# Antibody variants against Mth938-like domain-containing protein

Target, Mth938-like domain-containing protein: MAGGGRPPRVEAYGFGEIVIDGRRYTSDVIIRPDGVLADWWRKEGHKLHLEDLDKALEAEPEVLVIGTGYSGLMKVPEEVQEALRERGLEVVVESTRRAWRTYNQLVDKGRRVVAAFHLTC

Starting Fv, with heavy (HC) and light (LC) chains each numbered sequentially: VH: QVQLVQSGAEVRKPGASTKVSCKASGYTASTRAMHWVRQAPGQGLEWMGIIYLKTASPTYAQKLQGRVTMTRDTSTSTVYMELSSLRSEDTAVYYCARQPRMNPPSGRGLAYWGQGTLVTVSS VL: QSVLTQPSSVSGTPGQRVTISCSGSSSDIGYRRINWYQQLPGTAPKLLIYGNNERASGVPDRFSGSKSGTSASLAISGLQSEDEADYYCAAYSVLRMSVVFGGGTKLTVL

A model of the two together, with the target as the first chain:
């Protein structure tokens, strides 16, 4: 499915690093159809708050894929997930080891996907 | 089949309030939200707000913030829109509207509309 | 604050193809999905198109929608006298949890 420019594609992920369209990132990232935002900062490092996602929501996604870290240790409270669903989003919460593959699969199916990936623990 | 049936027409004085009801019938378990939209005589559609029925969590159009309250009664499958401090420019047909049971991810279309409630604010 | 702009009126003759435009700033329309509504005189609006280009149930295939950049369009082919109505575009924002309607277009069938 064609859009204005191709969505970014994740090529590889390991602890603390991710390769997207041939570029290596070593900080947490937001992946949007229009590009990658590096240095994704959160109010609490291991707990997601809804306000941490403003840059993701600006891209008006159909699906938000949240990667909770290599070991899945970032908490995504149920209240945050429900608030996202109330906005009309599909929400996927997985460890980043699984989430990056889920992101690629949804992009390949033509979905408008935004990803928010914690890269370390 | 889903039907949205609204309360009857009202005439109010400036400064008063109006409370319009919208009762859903048919398969209501699938809807999570109800929108309200109004249309002044000879004018276009104006979105007023949305209420999520599960959480009773409303979001209102900025223009109407402070004057509009949306509530629900899950036992009767009814939502309410109350508009206070009425002015003559609030004269309009008020509609409730909602999305289909299974909303496609690519859109938030309002497939079901109530019949409309005329609220007249006479000076 | 943001407004979707539609022409106030368009006209055509039976059998013609007409289009109704809907435009806004990149912040108003941008990536948002555009829906289209038909409103016949004295009736509630009826959903025609959702998600930019998907026809609602029961809508004939002579109605179609498209979107490119900051512009969306409703096309009606094989124009019929019963198509005389007001038409509205609308955009939904997940960030704002809100709907913005265009100003509406009156279609006259001559």
């Amino acid at each position: 499915m064609a859009g204005g420019g191709r969505p970014p594609r994740v090529e590889a992920y390991g602890f603390g690093e991710i390769v997207i369209d041939g570029r290596r990132y070593t900080s947490d990232v937001i992946i949007r159809p229009d590009g990658v935002l590096a240095d994704w900062w959160r109010k609490e490092g291991h707990k997601l708050h809804l306000e941490d996602l403003d840059k993701a929501l600006e891209a008006e996604p159909e699906v938000l894929v949240i990667g909770t870290g290599y070991s899945g240790l970032m908490k995504v409270p149920e209240e945050v997930q429900e608030a996202l669903r109330e906005r009309g989003l599909e929400v996927v919460v997985e460890s980043t080891r699984r989430a990056w593959r889920t992101y690629n699969q949804l992009v390949d199916k033509g979905r408008r996907v935004v990803a928010a990936f914690h890269l370390t623990c | 089949q889903v039907q949205l049936v609204q309360s009857g027409a009202e005439v109010r004085k400036p400064g008063a309030s109006t409370k319009v009801s919208c009762k859903a019938s048919g398969y209501t378990a699938s809807t999570r939200a109800m929108h309200w939209v109004r249309q002044a005589p000879g004018q276009g559609l104006e979105w007023m707000g949305i209420i999520y029925l599960k959480t009773a969590s409303p979001t209102y159009a900025q223009k109407l913030q402070g004057r509009v309250t949306m509530t629900r009664d899950t036992s009767t499958s009814t939502v309410y829109m109350e508009l206070s401090s009425l002015r003559s420019e609030d004269t309009a047909v008020y509609y409730c509207a909602r999305q289909p049971r299974m909303n496609p991810p690519s859109g938030r279309g309002l497939a079901y509309w109530g019949q409309g409630t005329l609220v007249t604010v006479s000076s | 604050q943001s407004v979707l702009t539609q022409p106030s009126s368009v006209s055509g003759t039976p059998g013609q193809r007409v289009t109704i435009s809907c435009s806004g700033s990149s912040s108003d329309i941008g990536y948002r999905r555009i829906n289209w509504y038909q409103q016949l005189p004295g009736t509630a609006p009826k959903l025609l198109i959702y998600g930019n280009n998907e026809r609602a149930s029961g809508v004939p295939d002579r109605f179609s929608g498209s979107k490119s950049g900051t512009s969306a369009s409703l096309a009606i082919s094989g124009l019929q006298s019963e198509d005389e109505a007001d038409y509205y575009c609308a955009a939904y924002s997940v960030l704002r949890m809100s709907v913005v309607f265009g100003g509406g277009t009156k279609l006259t069938v001559l």

All structures and binding outcomes here were computed, and none was measured in an assay.

## Trial 1: HC Pro105→Arg + LC Tyr92→Gln + LC Val94→Tyr

This variant was predicted to be strongly destabilizing for binding relative to the template, the best design so far. No reliable pose emerged. In CDR-L3, Tyr92 had hydrogen-bonded to the backbone of target Arg87, while Val94 had nestled against target Glu60 and Leu89, where tyrosine may be too bulky. HC Pro105 had no lasting contact.

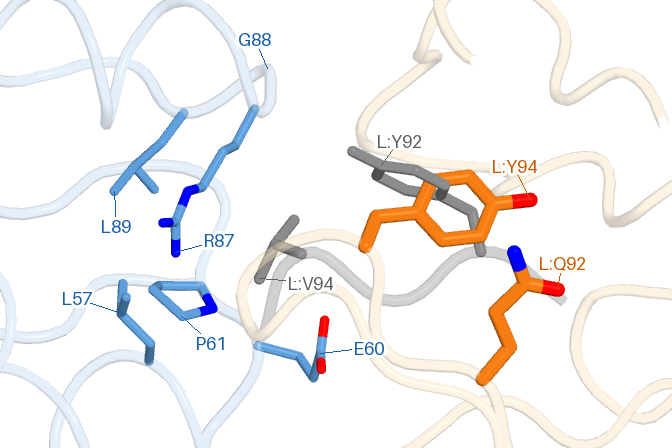
LC Val94→Tyr and Tyr92→Gln near target Glu60, Arg87 and Leu89, with old side chains gray, new ones orange and target residues blue. In every panel, a dashed line is a polar contact in that particular model; the description keeps to bonds found in a majority of the models.

## Trial 2: HC Tyr52→Trp + HC Ser106→Pro + LC Ser93→Asp

These changes greatly worsened predicted binding and left the pose uncertain. HC Tyr52 had lain against target Glu86 and hydrogen-bonded to its backbone, whereas Ser106 had only grazed target Glu62. LC Ser93 had hydrogen-bonded to target Glu60, which an aspartate might repel.

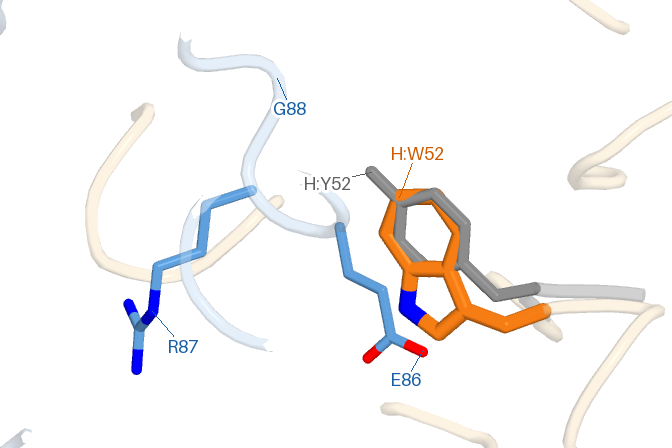
HC Tyr52→Trp overlaid on the earlier pose, near target Glu86, Arg87 and Gly88.

## Trial 3: HC Arg32→Lys + LC Ser93→Arg

With this pair in place, modelled binding was far weaker than the template's, with no dependable pose. HC Arg32 had made no persistent contact, so suspicion fell on LC position 93. Arginine complements the charge of target Glu60 but may not fit where serine did.

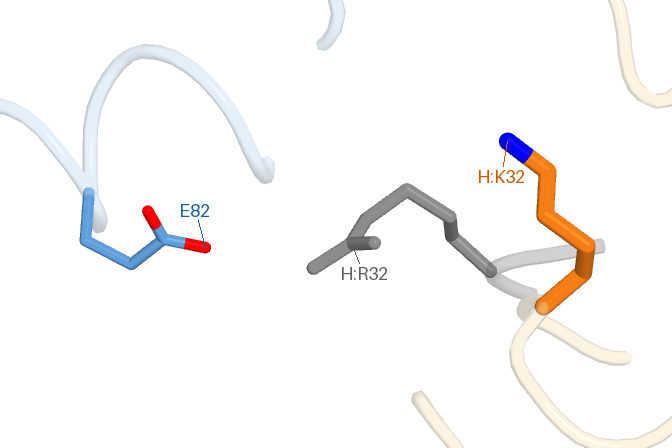
HC Arg32→Lys overlaid on the earlier pose, with target Glu82.

## Trial 4: HC Tyr52→Asp + LC Leu95→Val

This variant reduced predicted binding. HC Asp52 hardly reached target Glu86, giving up the ring's packing and hydrogen bond. LC Val95 still rested on target Leu57 and Glu58 but lost its backbone bond to Arg87. New contacts from HC Ala33 to target Glu86 and LC Tyr92 to target Arg87 apparently did not compensate.

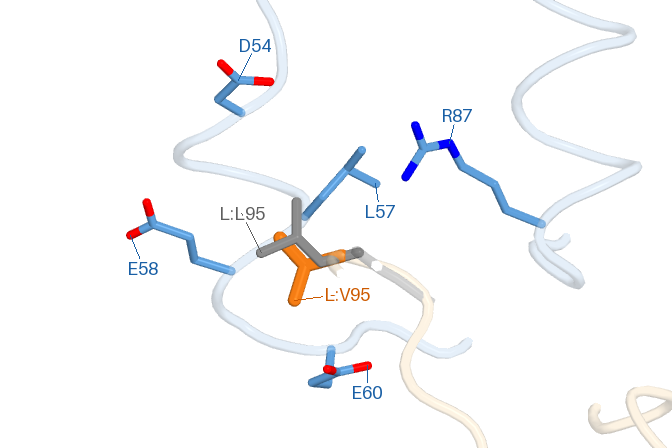
LC Leu95→Val near target Leu57, Glu58 and Arg87.

## Trial 5: HC Pro105→Val + LC Tyr31→His + LC Leu95→Ile

The combination was computed to be highly destabilizing for binding, and no credible pose was found. LC Tyr31 had covered target Ala59 and Arg112, and LC Leu95 the helical target residues Leu57 and Glu58. Isoleucine, like valine, branches near the backbone and may suit that spot poorly, though losing HC Pro105 could also have mattered.

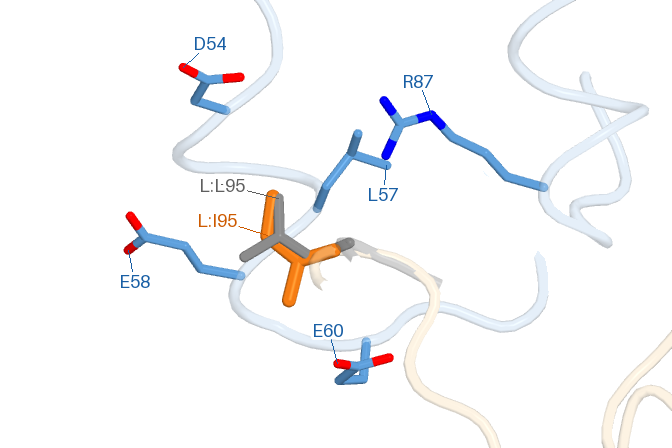
LC Leu95→Ile near target Leu57, Glu58 and Arg87.

## Trial 6: HC Thr55→Val + LC Tyr31→Asn

These changes left predicted binding about where it was. LC Asn31 lost target Ala59 but kept against Arg112 and hydrogen-bonded to it, suggesting that a ring was dispensable here. HC position 55 lost a faint touch on target Glu86. Elsewhere, LC Tyr92 gained packing on target Arg87 and HC Tyr52 lost its hydrogen bond. The template stayed.

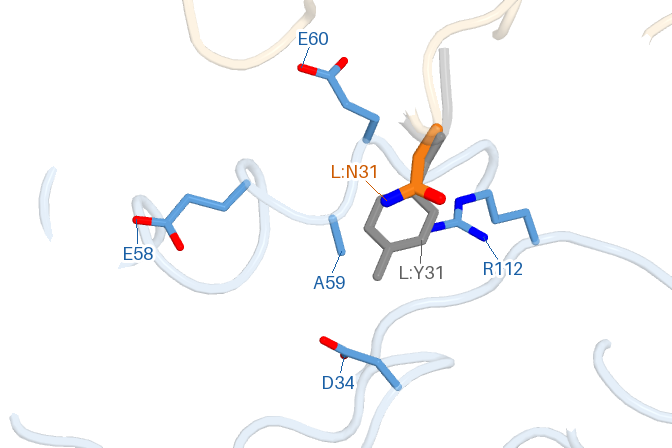
LC Tyr31→Asn near target Ala59 and Arg112.

## Trial 7: HC Tyr52→Phe + HC Gln99→Met

With both changes, predicted binding was stronger, and this became the template. HC Phe52 still lay against target Glu86 without the hydrogen bond, so the ring seemed to matter more than the hydroxyl. HC Met99 brushed Glu86, which glutamine had not. LC Arg33 also gained a salt bridge to target Glu62 and packing on Glu62 and Arg112. Neither change could be credited alone.

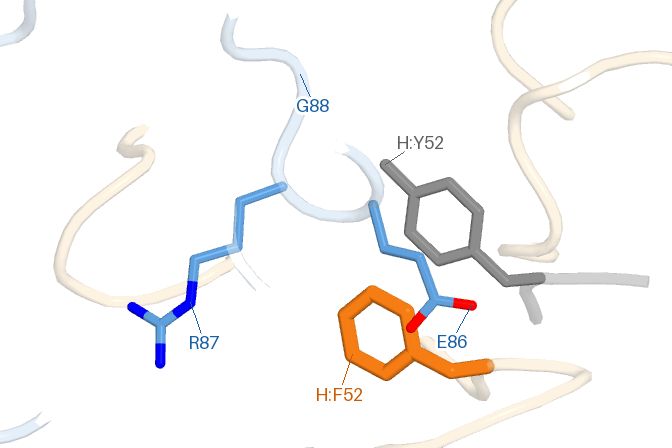
HC Tyr52→Phe beside target Glu86, Arg87 and Gly88.

## Trial 8: HC Thr31→Lys + HC Pro100→Asp

This pair did essentially nothing to modelled binding and was not kept. HC Thr31 had only skimmed target Glu86, and neither new residue held a contact. Packing of LC Arg33 on target Glu62 and LC Val94 on target Leu89 lapsed without evident cost.

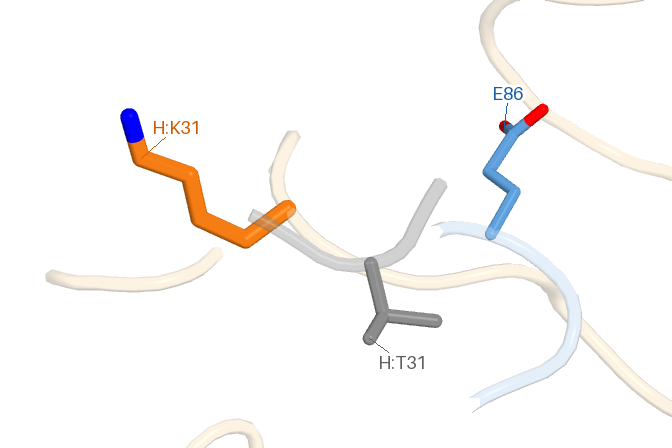
HC Thr31→Lys with target Glu86.

## Trial 9: HC Arg32→Tyr + LC Arg32→Gly

The predicted verdict was neutral for binding, so the template stood. HC position 32 remained marginal to target Glu86. LC Gly32 gave up arginine's packing and salt bridge with target Glu60, and LC Arg33 lost packing on target Glu62. A new salt bridge from HC Lys54 to target Glu82 may have offset these losses.

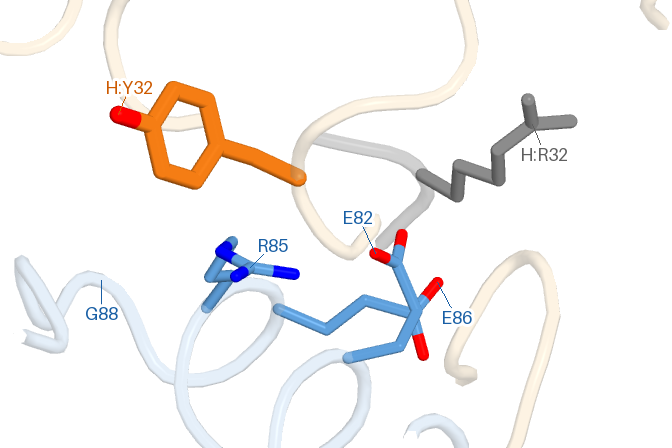
HC Arg32→Tyr with target Glu82, Arg85 and Glu86.

## Trial 10: HC Thr31→Lys + HC Lys54→Tyr + LC Met97→Ala

Together these improved predicted binding, and all were carried forward. In CDR-H2, Lys54 had rested on target Glu82, whereas Tyr54 spanned Glu82 and Glu86, a helical turn apart, and its backbone hydrogen-bonded to Glu86. This broader coverage plausibly outweighed LC Ala97's retreat from target Arg87 and the loss of HC Thr55's hydrogen bond to target Glu86. HC Lys31 stayed peripheral.

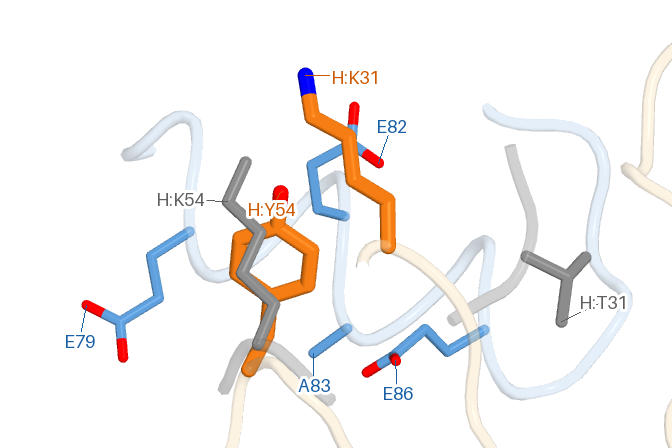
HC Lys54→Tyr and Thr31→Lys near target Glu82 and Glu86, with the old binder overlaid on the new pose.

## Trial 11: HC Phe52→Arg + HC Leu53→His + HC Tyr54→Ile

With these in place, computed binding was much weaker than the template's. HC Arg52 traded ring packing on target Glu86 for a position near the like-charged target Arg87. HC His53 and Ile54 both lost their backbone bonds to Glu86, with Ile54 lying on target Glu79 and Glu82 instead. Repulsion and a loosened hold on Glu86 probably combined.

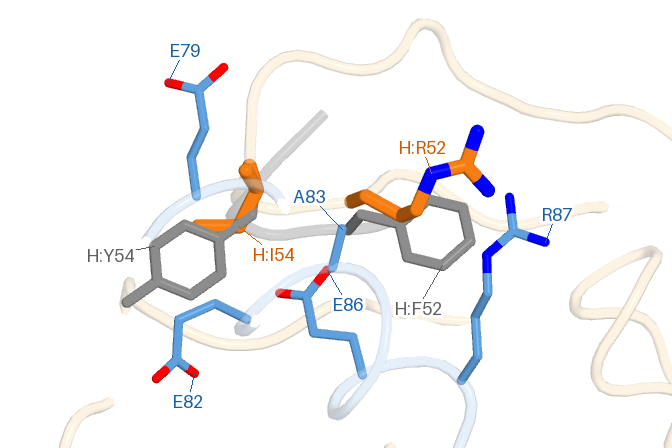
HC Tyr54→Ile and Phe52→Arg near target Glu79, Glu82, Glu86 and Arg87.

## Trial 12: HC Ser30→Thr + HC Arg108→Asn

This variant improved modelled binding and became the template. HC position 30 had no stable contact before or after. In CDR-H3, Arg108 had hydrogen-bonded to the backbone of target Pro61 and Gly88 and leaned on Gly88, which Asn108 merely grazed. LC Arg33 now bonded to the Pro61 backbone, so the shorter residue may have made room, though the contacts did not clearly explain the gain.

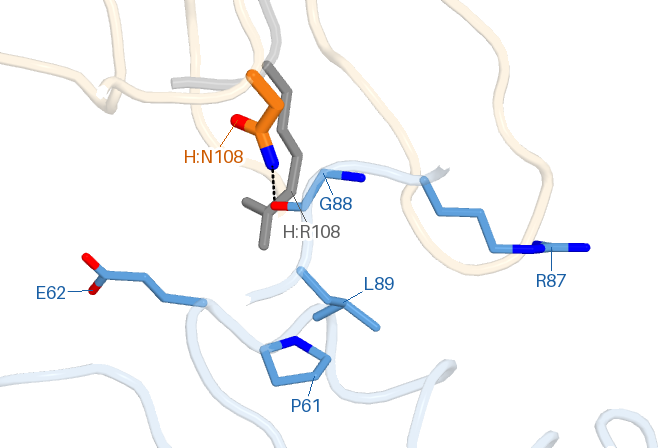
HC Arg108→Asn near target Pro61, Glu62 and Gly88.

## Trial 13: LC Gly30→Val + LC Val94→Leu

The pair was predicted to be destabilizing for binding. LC Leu94 kept valine's contacts and added packing on target Leu57, Pro61 and Arg87, while position 30 stayed off the target. More contact was therefore no guarantee of improvement. Leucine may have crowded the site, or losing glycine may have strained CDR-L1.

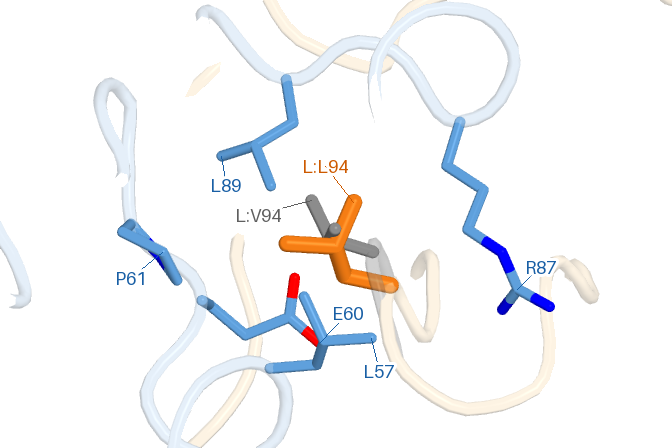
LC Val94→Leu among target Leu57, Glu60, Pro61, Arg87 and Leu89.

## Trial 14: LC Ser93→Met + LC Leu95→Asn

These changes worsened predicted binding. LC Met93 lost serine's hydrogen bond to target Glu60. LC Asn95 still met target Leu57 and Glu58 but no longer Asp54, and its backbone bond moved from Arg87 to Glu60. Bonds from LC Val94 to target Arg87 and LC Arg33 to target Pro61 also vanished, suggesting a wider loosening.

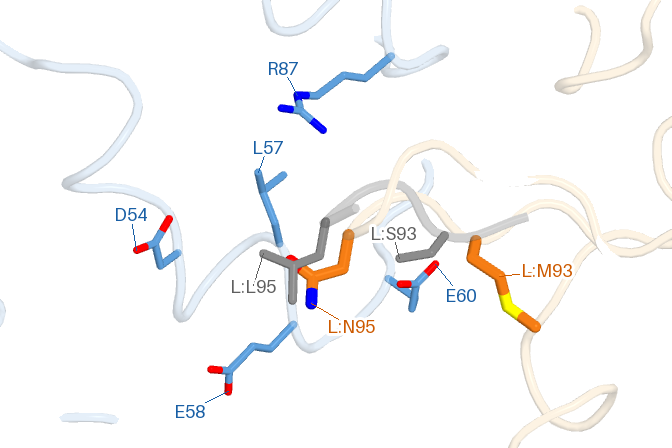
LC Leu95→Asn and Ser93→Met near target Asp54, Leu57, Glu60 and Arg87.

## Trial 15: HC Pro105→Thr + LC Arg32→Thr

With this pair, modelled binding fell far below the template's. The pose shifted, LC Thr32 lost the salt bridge and packing with target Glu60, and HC Thr105 lost proline's light touch on target Glu90. Since glycine had been tolerated at LC 32, the missing bridge seemed an insufficient explanation. Every variant replacing HC Pro105 had fared very poorly, hinting that it shapes CDR-H3.

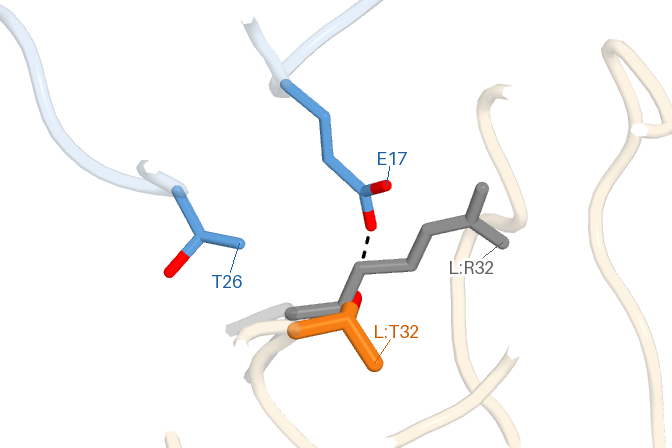
LC Arg32→Thr with target Glu17 and Thr26, the old binder overlaid on the new pose.

## Trial 16: HC Arg32→Glu + LC Ser93→Thr + LC Arg96→Asn

This variant reduced predicted binding. LC Thr93 preserved the hydrogen bond to target Glu60, but neighboring LC Arg32 lost its salt bridge there. HC position 32 and LC position 96 still only brushed target Glu86 and Arg87, respectively. Removing positive charge and adding a glutamate may have been unfavorable against this acidic surface.

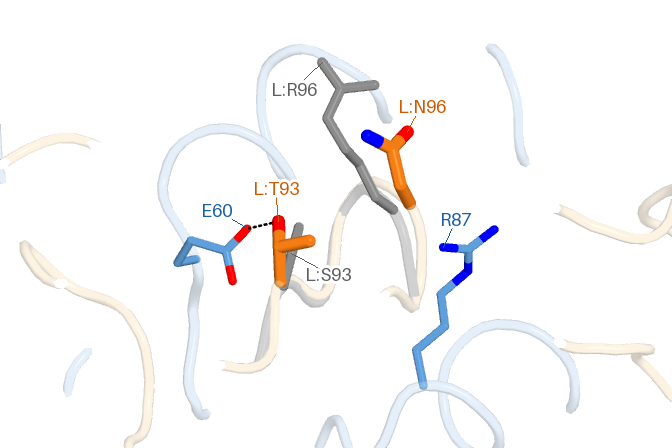
LC Ser93→Thr and Arg96→Asn near target Glu60 and Arg87.

## Trial 17: HC Leu53→Arg + HC Tyr54→His

The computed verdict was neutral for binding, and the template was retained. Both positions kept their backbone bonds to target Glu86. HC His54 exchanged packing on target Glu82 and Glu86 for packing on Ala83 and a side-chain hydrogen bond to Glu86, apparently an even trade.

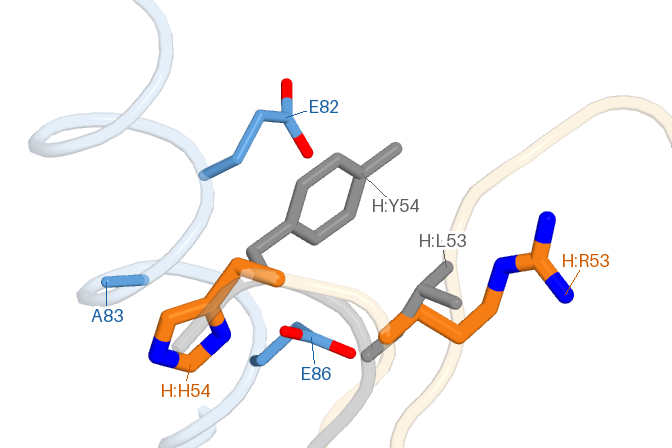
HC Tyr54→His and Leu53→Arg near target Glu82, Ala83 and Glu86.

## The resulting design

The best design, from trial 12, carried HC Ser30→Thr + Thr31→Lys + Tyr52→Phe + Lys54→Tyr + Gln99→Met + Arg108→Asn and LC Met97→Ala. It had a confidently modelled interface and was predicted to bind far better than the starting Fv.

Final sequence: VH: QVQLVQSGAEVRKPGASTKVSCKASGYTATKRAMHWVRQAPGQGLEWMGIIFLYTASPTYAQKLQGRVTMTRDTSTSTVYMELSSLRSEDTAVYYCARMPRMNPPSGNGLAYWGQGTLVTVSS VL: QSVLTQPSSVSGTPGQRVTISCSGSSSDIGYRRINWYQQLPGTAPKLLIYGNNERASGVPDRFSGSKSGTSASLAISGLQSEDEADYYCAAYSVLRASVVFGGGTKLTVL

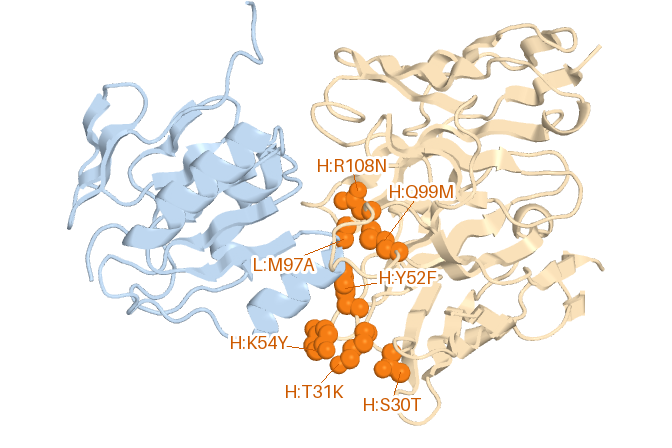
The final complex, with the target pale blue, the binder pale orange and side chains differing from the start as orange spheres.

## What the predictions favor

On the target helix bearing Glu82, Glu86 and Arg87, the predictions favored ring packing and backbone hydrogen bonds. That meant phenylalanine at HC 52, tyrosine or histidine at HC 54, and the backbones of HC 33, 53 and 54 bonded to Glu86. HC Met99 and LC Tyr92 covered target Arg87.

Around target Leu57 to Glu62, they favored the original CDR-L3: small, polar Ser93 bonded to target Glu60, compact Val94 against target Glu60 and Leu89, and Leu95 along target Asp54, Leu57 and Glu58. In CDR-L1, Arg32 and Arg33 faced the acidic target loop at Glu60 to Glu62, although Arg32 could be spared in one variant. Tyrosine or asparagine at LC 31 suited target Arg112, and the shorter Asn108 in the HC accompanied a gain.

The predictions argued against charge or tryptophan at HC 52, larger residues at LC 93 and 94, and replacing LC Leu95 or HC Pro105. Because every trial combined changes, these preferences remain inferences.